Interviewer: What is the target, and where does the binder sit?

Designer: It is RC0076, an uncharacterized protein from Rickettsia conorii. The site spans a helical surface, a neighbouring strand and the C-terminal tail. All structures and binding effects here are computed, not measured.

Interviewer: The target sequence is: ANNDIIANKKVVKVEVSNEHLKTLNEASTLLISCVDFRLIDETDKLMKQLGLEDNFDKVSLPGASLALINDKYTYWGKTIEDTIEILQELHNIKQIVFLDHRECGAYKILIGQEQLNTKEKETAAHAAILNKARDIIKEKFPQLKVYTFLMGLDGVVEQIYEIPS

The starting minibinder is: QLELTREEKKKVYYQQMMALAYELGVDVDDLSEEEKEDLVEEFVDNELSYDEMEEVIKKVKKKVEERLNQ

Here is the predicted structure of the unmutated complex.
């Protein structure tokens, strides 16, 4: 059987939406999310609910916040930091949204399944890593606001809050 | 929203308790629901800083380790 999904597809033009947007050069937000194919649509829905439709750039790397802070694939963290730097110049971004998700393959590989084998342990790991990611951004880019979220495959979203100082 | 309700504060402190447990190597499933609730109430009532919560969780870690070694 032929399993080539793209073979013989002809692509010439897609429908363009929001033509005024194409004339702009600013976005308020950089979204940092996971590569997970199961949540592409839900991620856009969340950004719309946050009032950020058409107002964000994006980077997707395995594990989202974990991509910034992990010790194994350190190039991912540097890539994120360099991207933040460039987007401050190019688009004048003012804030970062980190979006982690549950049942994340990158967390299982880098943290280990035993640390994630209950919902409570999974939540604890994400909260800790989202906190570390926020701390890094606040240290290196103190002018940027940082928001941190955890989304389940069922679409339930939890915001992970910083303690007021 | 400029100020948090007590229930909103409990949610925030619960999340930070979970994060600190992970960082300090405490398995959150080794804490009963009552123990977790008591910790959150202590954190809220005393408005503990992150460093103060960390010290409390370190003491909890020692208690859990002693409990598991009996």
């Amino acid at each position: 059987a032929n399993n080539d999904i793209i073979a013989n597809k002809k692509v010439v033009k897609v429908e363009v939406s929001n033509e005024h947007l194409k004339t702009l050069n600013e976005a308020s937000t950089l979204l940092i999310s996971c590569v997970d194919f199961r949540l592409i649509d839900e991620t856009d829905k969340l950004m719309k609910q946050l009032g950020l439709e058409d107002n964000f750039d994006k980077v997707s790397l395995p594990g989202a916040s974990l991509a910034l802070i992990n010790d194994k694939y350190t190039y991912w963290g540097k890539t994120i930091e360099d991207t933040i730097e460039i987007l401050q110049e190019l688009h004048n971004i003012k804030q970062i949204v980190f979006l982690d998700h549950r049942e994340c393959g990158a967390y299982k590989i880098l943290i280990g399944q035993e640390q994630l084998n209950t919902k409570e342990k999974e939540t604890a790991a994400h909260a800790a890593i989202l906190n570390k990611a926020r701390d890094i951004i606040k240290e290196k880019f103190p002018q940027l606001k940082v928001y941190t979220f955890l989304m389940g495959l069922d679409g339930v979203v939890e915001q992970i809050y910083e303690i007021p100082s | 929203q400029l100020e948090l309700t007590r229930e909103e504060k409990k949610k925030v402190y619960y999340q930070q308790m979970m994060a600190l447990a992970y960082e300090l190597g405490v398995d959150v499933d080794d804490l009963s629901e009552e123990e977790k609730e008591d910790l959150v109430e202590e954190f809220v009532d005393n408005e503990l800083s992150y460093d103060e919560m960390e010290e409390v969780i370190k003491k909890v870690k020692k208690k859990v380790e002693e409990r598991l070694n009996q």

The binder has 70 residues, so higher numbers always belong to the target. The first step is Q15Y+E23Y, in helix 1. Q15 hydrogen-bonds to the backbone of Q159 and Y161 and touches I160, while E23 rests on A128. Does the pair improve affinity?

Designer: Yes, predicted affinity is better, and this becomes the parent, the design that further substitutions build on. Y15 lies against T123, E158 and I160 and hydrogen-bonds to E158, while Y23 makes no lasting contact. The ring's broader coverage may help, though this step cannot separate the two substitutions.

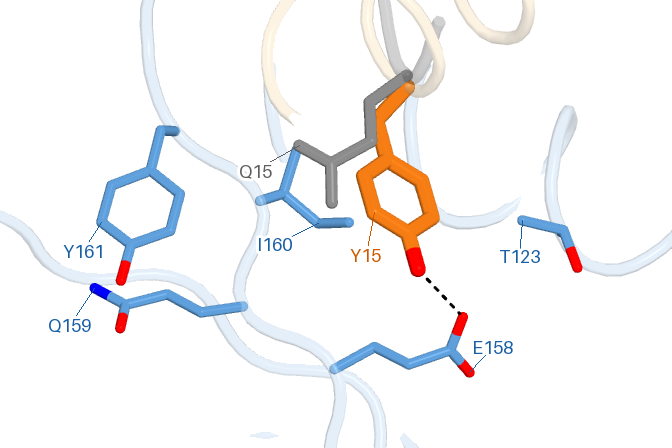
Q15Y is shown with the old side chain gray, the new one orange, and target T123 and E158 to Y161 blue. The close-ups each come from a single predicted structure, whose polar contacts are dashed; only those that persist from model to model count as bonds in the text.

Interviewer: A19 sits against A127 and A128, and loop residue L48 grazes I163. Does A19R+L48I hold on as well?

Designer: No, it is predicted to hold far less well. No reliable pose emerges, so contacts cannot explain it. Arginine may simply be too large for alanine's space.

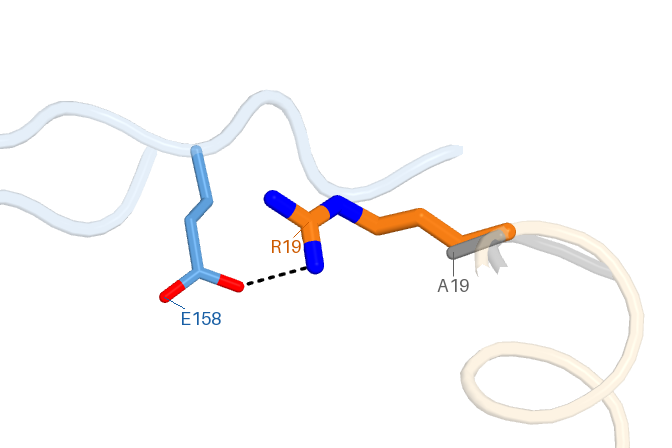
A19R is shown with target E158, the old binder overlaid on the new pose.

Interviewer: M18, in helix 1, touches E120 and A124. Is M18L good or bad for binding?

Designer: Good, by prediction, and it is kept. L18 retains both contacts and adds T123. Its shorter, branched side chain probably fits the target helix more snugly.

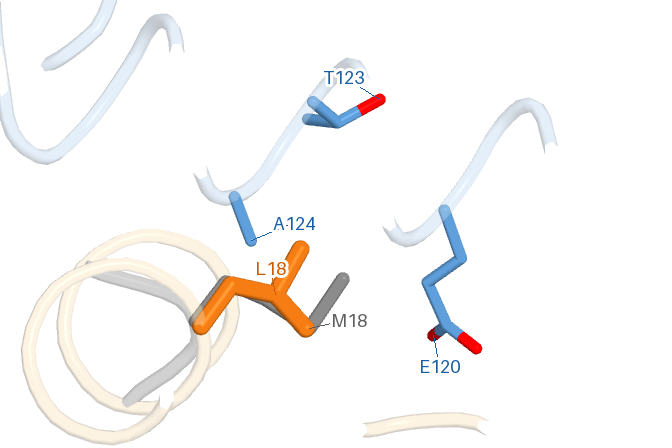
M18L is shown beside target E120, T123 and A124.

Interviewer: In the loop after helix 1, D27 forms a salt bridge with K121, and V28 leans on E120 and K121. Would binding stay the same with D27E+V28Q?

Designer: No, it is expected to decrease. E27 only brushes Q115, and Q28 keeps just K121. D29 picks up the salt bridge but leaves T118, suggesting that the longer side chains unsettle the loop.

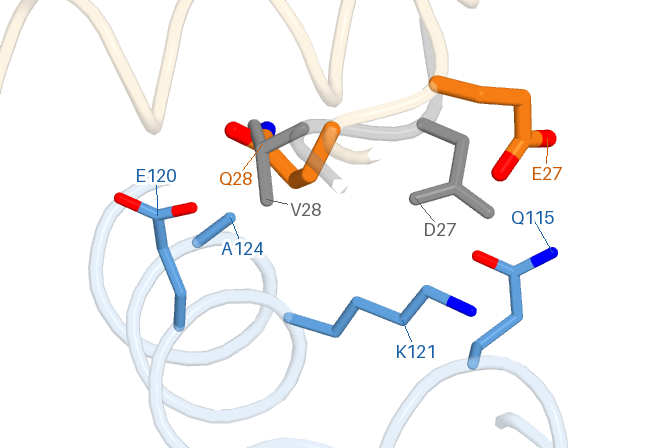
D27E+V28Q is shown with target Q115, E120, K121 and A124.

Interviewer: Y15Q+L18M restores two starting residues, replacing the ring on T123, E158 and I160 and the leucine on E120, T123 and A124. Is that an improvement?

Designer: No, a large predicted regression. Q15 regains its backbone hydrogen bonds, but neither residue reaches T123 and the bond to E158 goes. Covering that patch seems to matter more.

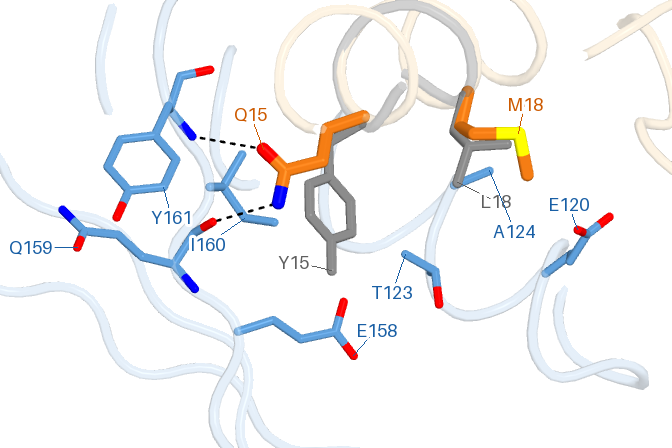
Y15Q+L18M is shown with target E120, T123, A124 and E158 to Y161.

Interviewer: K36, in helix 2, forms a salt bridge with E120. Does K36L hold on as well as the parent?

Designer: No, its modelled hold is weaker. Leucine hardly reaches E120 and cannot pair with its charge, which is the likely cost.

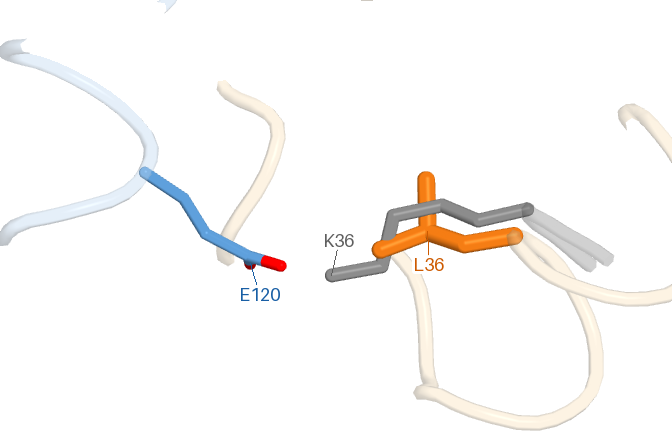
K36L is shown beside target E120.

Interviewer: Y15Q+E37M replaces the ring at T123, E158 and I160, plus a helix 2 glutamate with no stable contact. Good or bad?

Designer: Bad for predicted binding. Q15 returns to the backbone of Q159 and Y161, and M37 stays off the target. Losing tyrosine is the likelier cause, though it is not isolated.

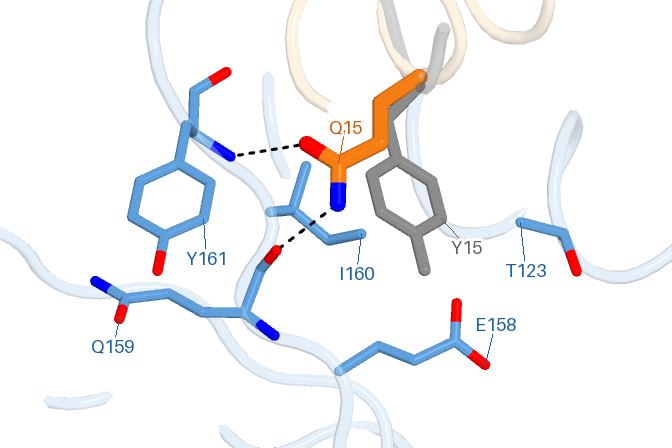
Y15Q is shown with target T123 and E158 to Y161.

Interviewer: V28 nestles against E120 and K121. If V28Y were the only difference, would binding remain the same?

Designer: No, computed binding falls sharply. Y28 contacts A124 instead, and D27 loses K121, although D29 pairs with it. The ring is probably too bulky for valine's place.

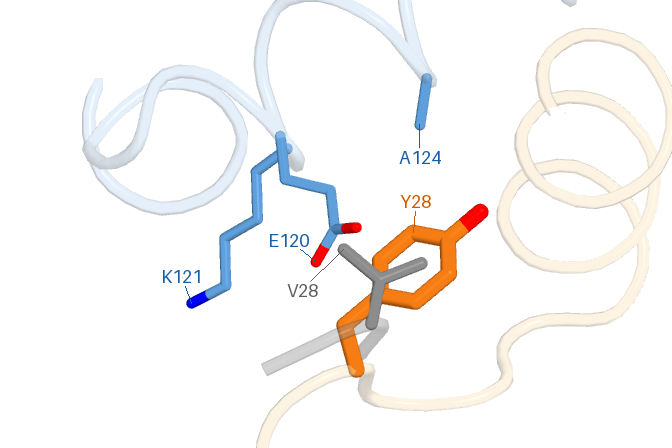
V28Y is shown with target E120, K121 and A124.

Interviewer: V28N+Y50V changes that same valine along with Y50 in helix 3, which touches I163 and hydrogen-bonds to its backbone. Does binding improve?

Designer: No, the prediction is a large regression. N28 hydrogen-bonds to E120 but leaves K121, while V50 touches I163 without the hydrogen bond. Either loss could be responsible, and new bonds from Y23 to the target backbone do not compensate.

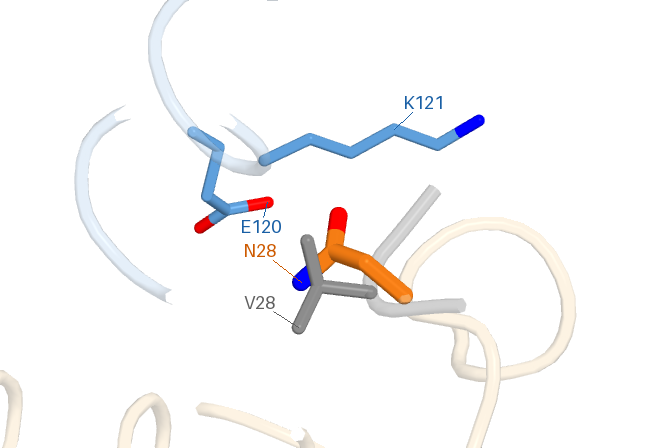
V28N is shown beside target E120 and K121.

Interviewer: Neither A21 nor Y23, in helix 1, has a lasting target contact. Does A21F+Y23E give better affinity than the parent?

Designer: Yes, slightly better predicted affinity, and both are carried forward. The restored E23 touches A128 and forms a salt bridge with K132, while F21 stays off the target. The charge pair is a plausible reason, but F21 could contribute indirectly.

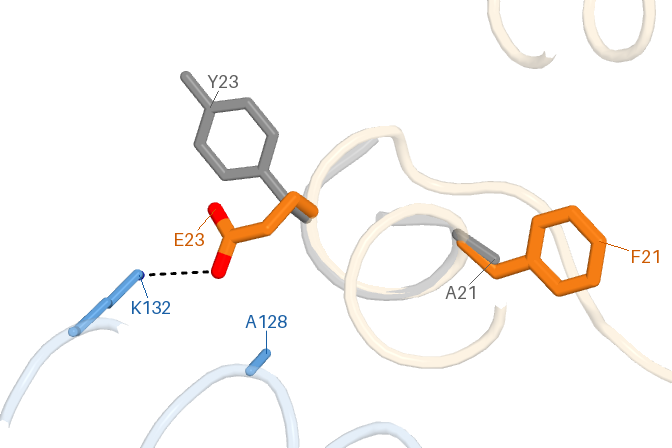
A21F+Y23E is shown with target A128 and K132.

Interviewer: Q16 hydrogen-bonds to N131 and the Y161 backbone and touches I163. Beside it, Y15 covers T123, E158 and I160. Does Y15Q+Q16A hold on as well?

Designer: No, it is predicted to hold less well. Q15 bonds to the target backbone again, and A16 merely grazes P164. Losing the ring and losing Q16's hydrogen bonds may both count.

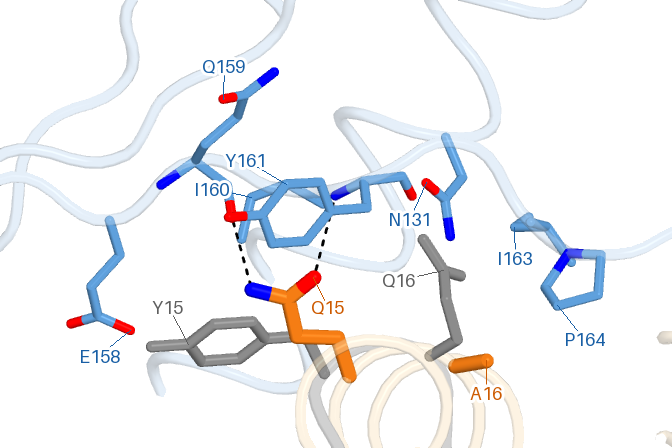
Y15Q+Q16A is shown with target N131, E158 to Y161, I163 and P164.

Interviewer: E23 touches A128 and pairs with K132. Good or bad for binding: E23W?

Designer: Bad, as computed. W23 spreads over A128, I129 and K132, but the salt bridge goes and Y22 loses I111. The added surface apparently does not repay those losses.

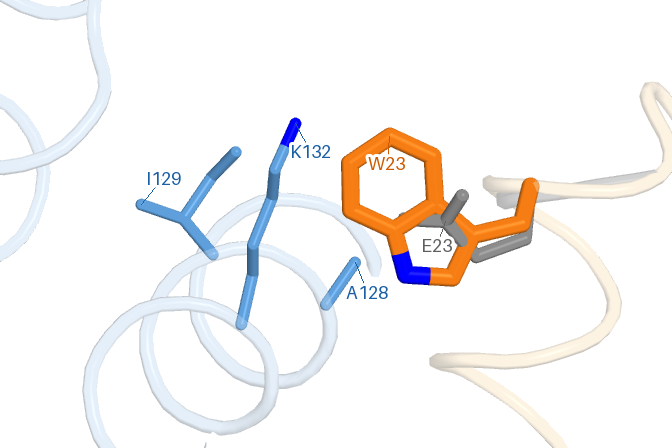
E23W is shown beside target A128, I129 and K132.

Interviewer: Q16 links N131 and Y161, and M53 in helix 3 rests on I163. Would Q16K+M53V leave binding unchanged?

Designer: No, it is expected to drop steeply. K16 trades its hydrogen bonds for a salt bridge with E162, and V53 no longer reaches the target. Lysine cannot both donate and accept hydrogen bonds as glutamine does, but the shorter valine may share the blame.

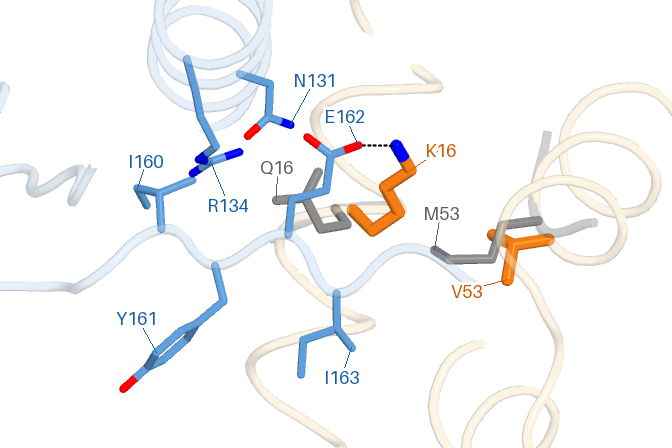
Q16K+M53V is shown with target N131, R134 and I160 to I163.

Interviewer: K36 pairs with E120, while K59 in helix 3 has no regular target partner. Is K36L+K59R an improvement?

Designer: No, a predicted regression. Neither new residue engages the target, and Y14 and L18 also lose E120. This agrees with K36L alone, and suggests that the lysine helps position E120.

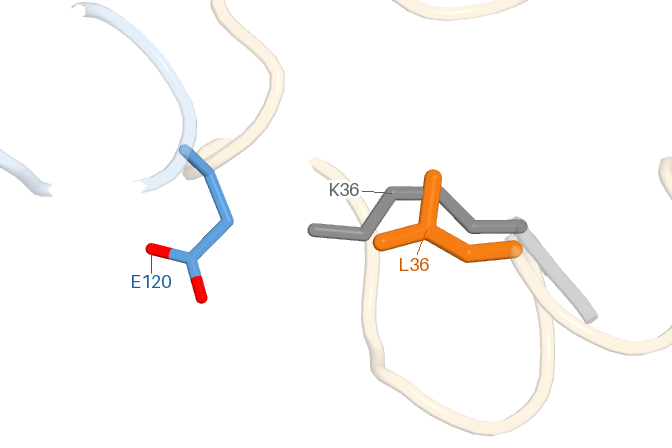
K36L is shown with target E120.

Interviewer: Y15 bonds to E158, and Q16 to N131 and Y161. Does Y15E+Q16W give better affinity?

Designer: No, far poorer predicted affinity. E15 puts a negative charge near E158, probably repelling it. W16 keeps a bond to the Y161 backbone and lies along E162 to P164, but loses N131, so both may hurt.

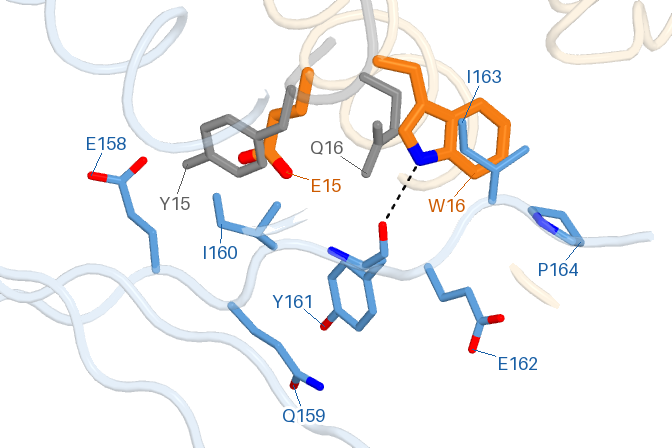
Y15E+Q16W is shown with target E158 to P164.

Interviewer: D51, in helix 3, touches S165. Does D51T still hold on as well?

Designer: Yes, about as well by prediction, and the parent stays. T51 scarcely meets S165, so that contact seems dispensable. E23's salt bridge also disappears, a caution against crediting it too heavily.

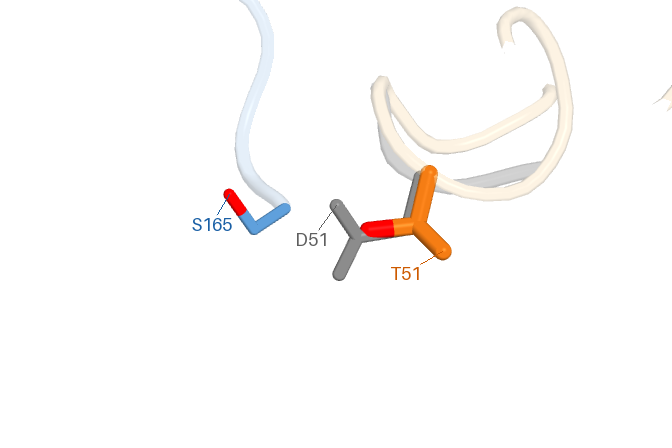
D51T is shown beside target S165.

Interviewer: Q16 contacts N131, Y161 and I163, and V28 now touches only E120. Is Q16M+V28E good or bad?

Designer: Very bad for modelled binding, with no trustworthy pose to explain why. Methionine lacks glutamine's amide, and E28 might repel E120, but both explanations are conjecture.

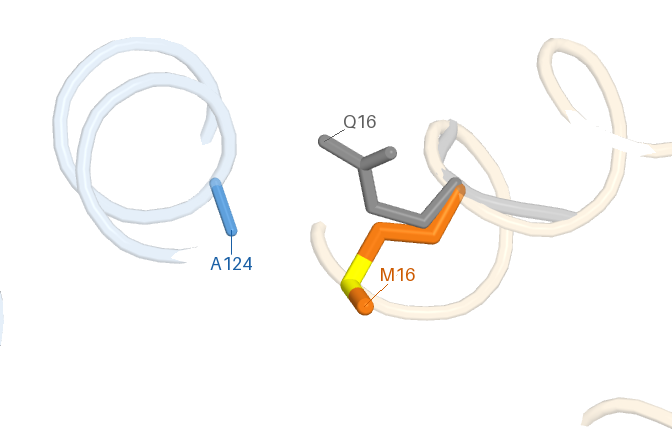
Q16M is shown with target A124, the old binder overlaid on the new pose.

Interviewer: Which design comes out best overall?

Designer: The one carrying Q15Y+M18L+A21F, with position 23 back at glutamate. It is predicted to bind far better than the start, with a confidently modelled interface.

Its sequence is: QLELTREEKKKVYYYQMLALFYELGVDVDDLSEEEKEDLVEEFVDNELSYDEMEEVIKKVKKKVEERLNQ

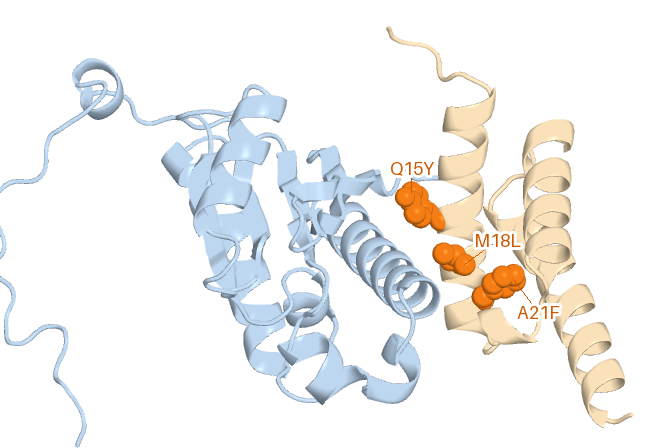
The final complex shows the target pale blue, the binder pale orange, and side chains that differ from the start as orange spheres.

Interviewer: So what does this target want from a binder?

Designer: The predictions favor an interface carried by helix 1: tyrosine at 15 across T123, E158 and I160, glutamine at 16 bonding to N131 and Y161, and leucine at 18 against E120, T123 and A124. Small A19 and aromatic Y22 cover the alanine-rich target helix, though Y22 is never varied, and glutamate suits 23 better than tryptophan. Beyond that helix, they favor compact valine at 28 and lysine at 36 beside E120, with Y50 and M53 against I163. Position 51 tolerates threonine.

They argue against a bulky ring at 28 or losing the charge at 36. Less certainly, because the evidence comes from paired substitutions, they also disfavor arginine at 19, an acid at 15, polar residues at 28 and replacing Q16.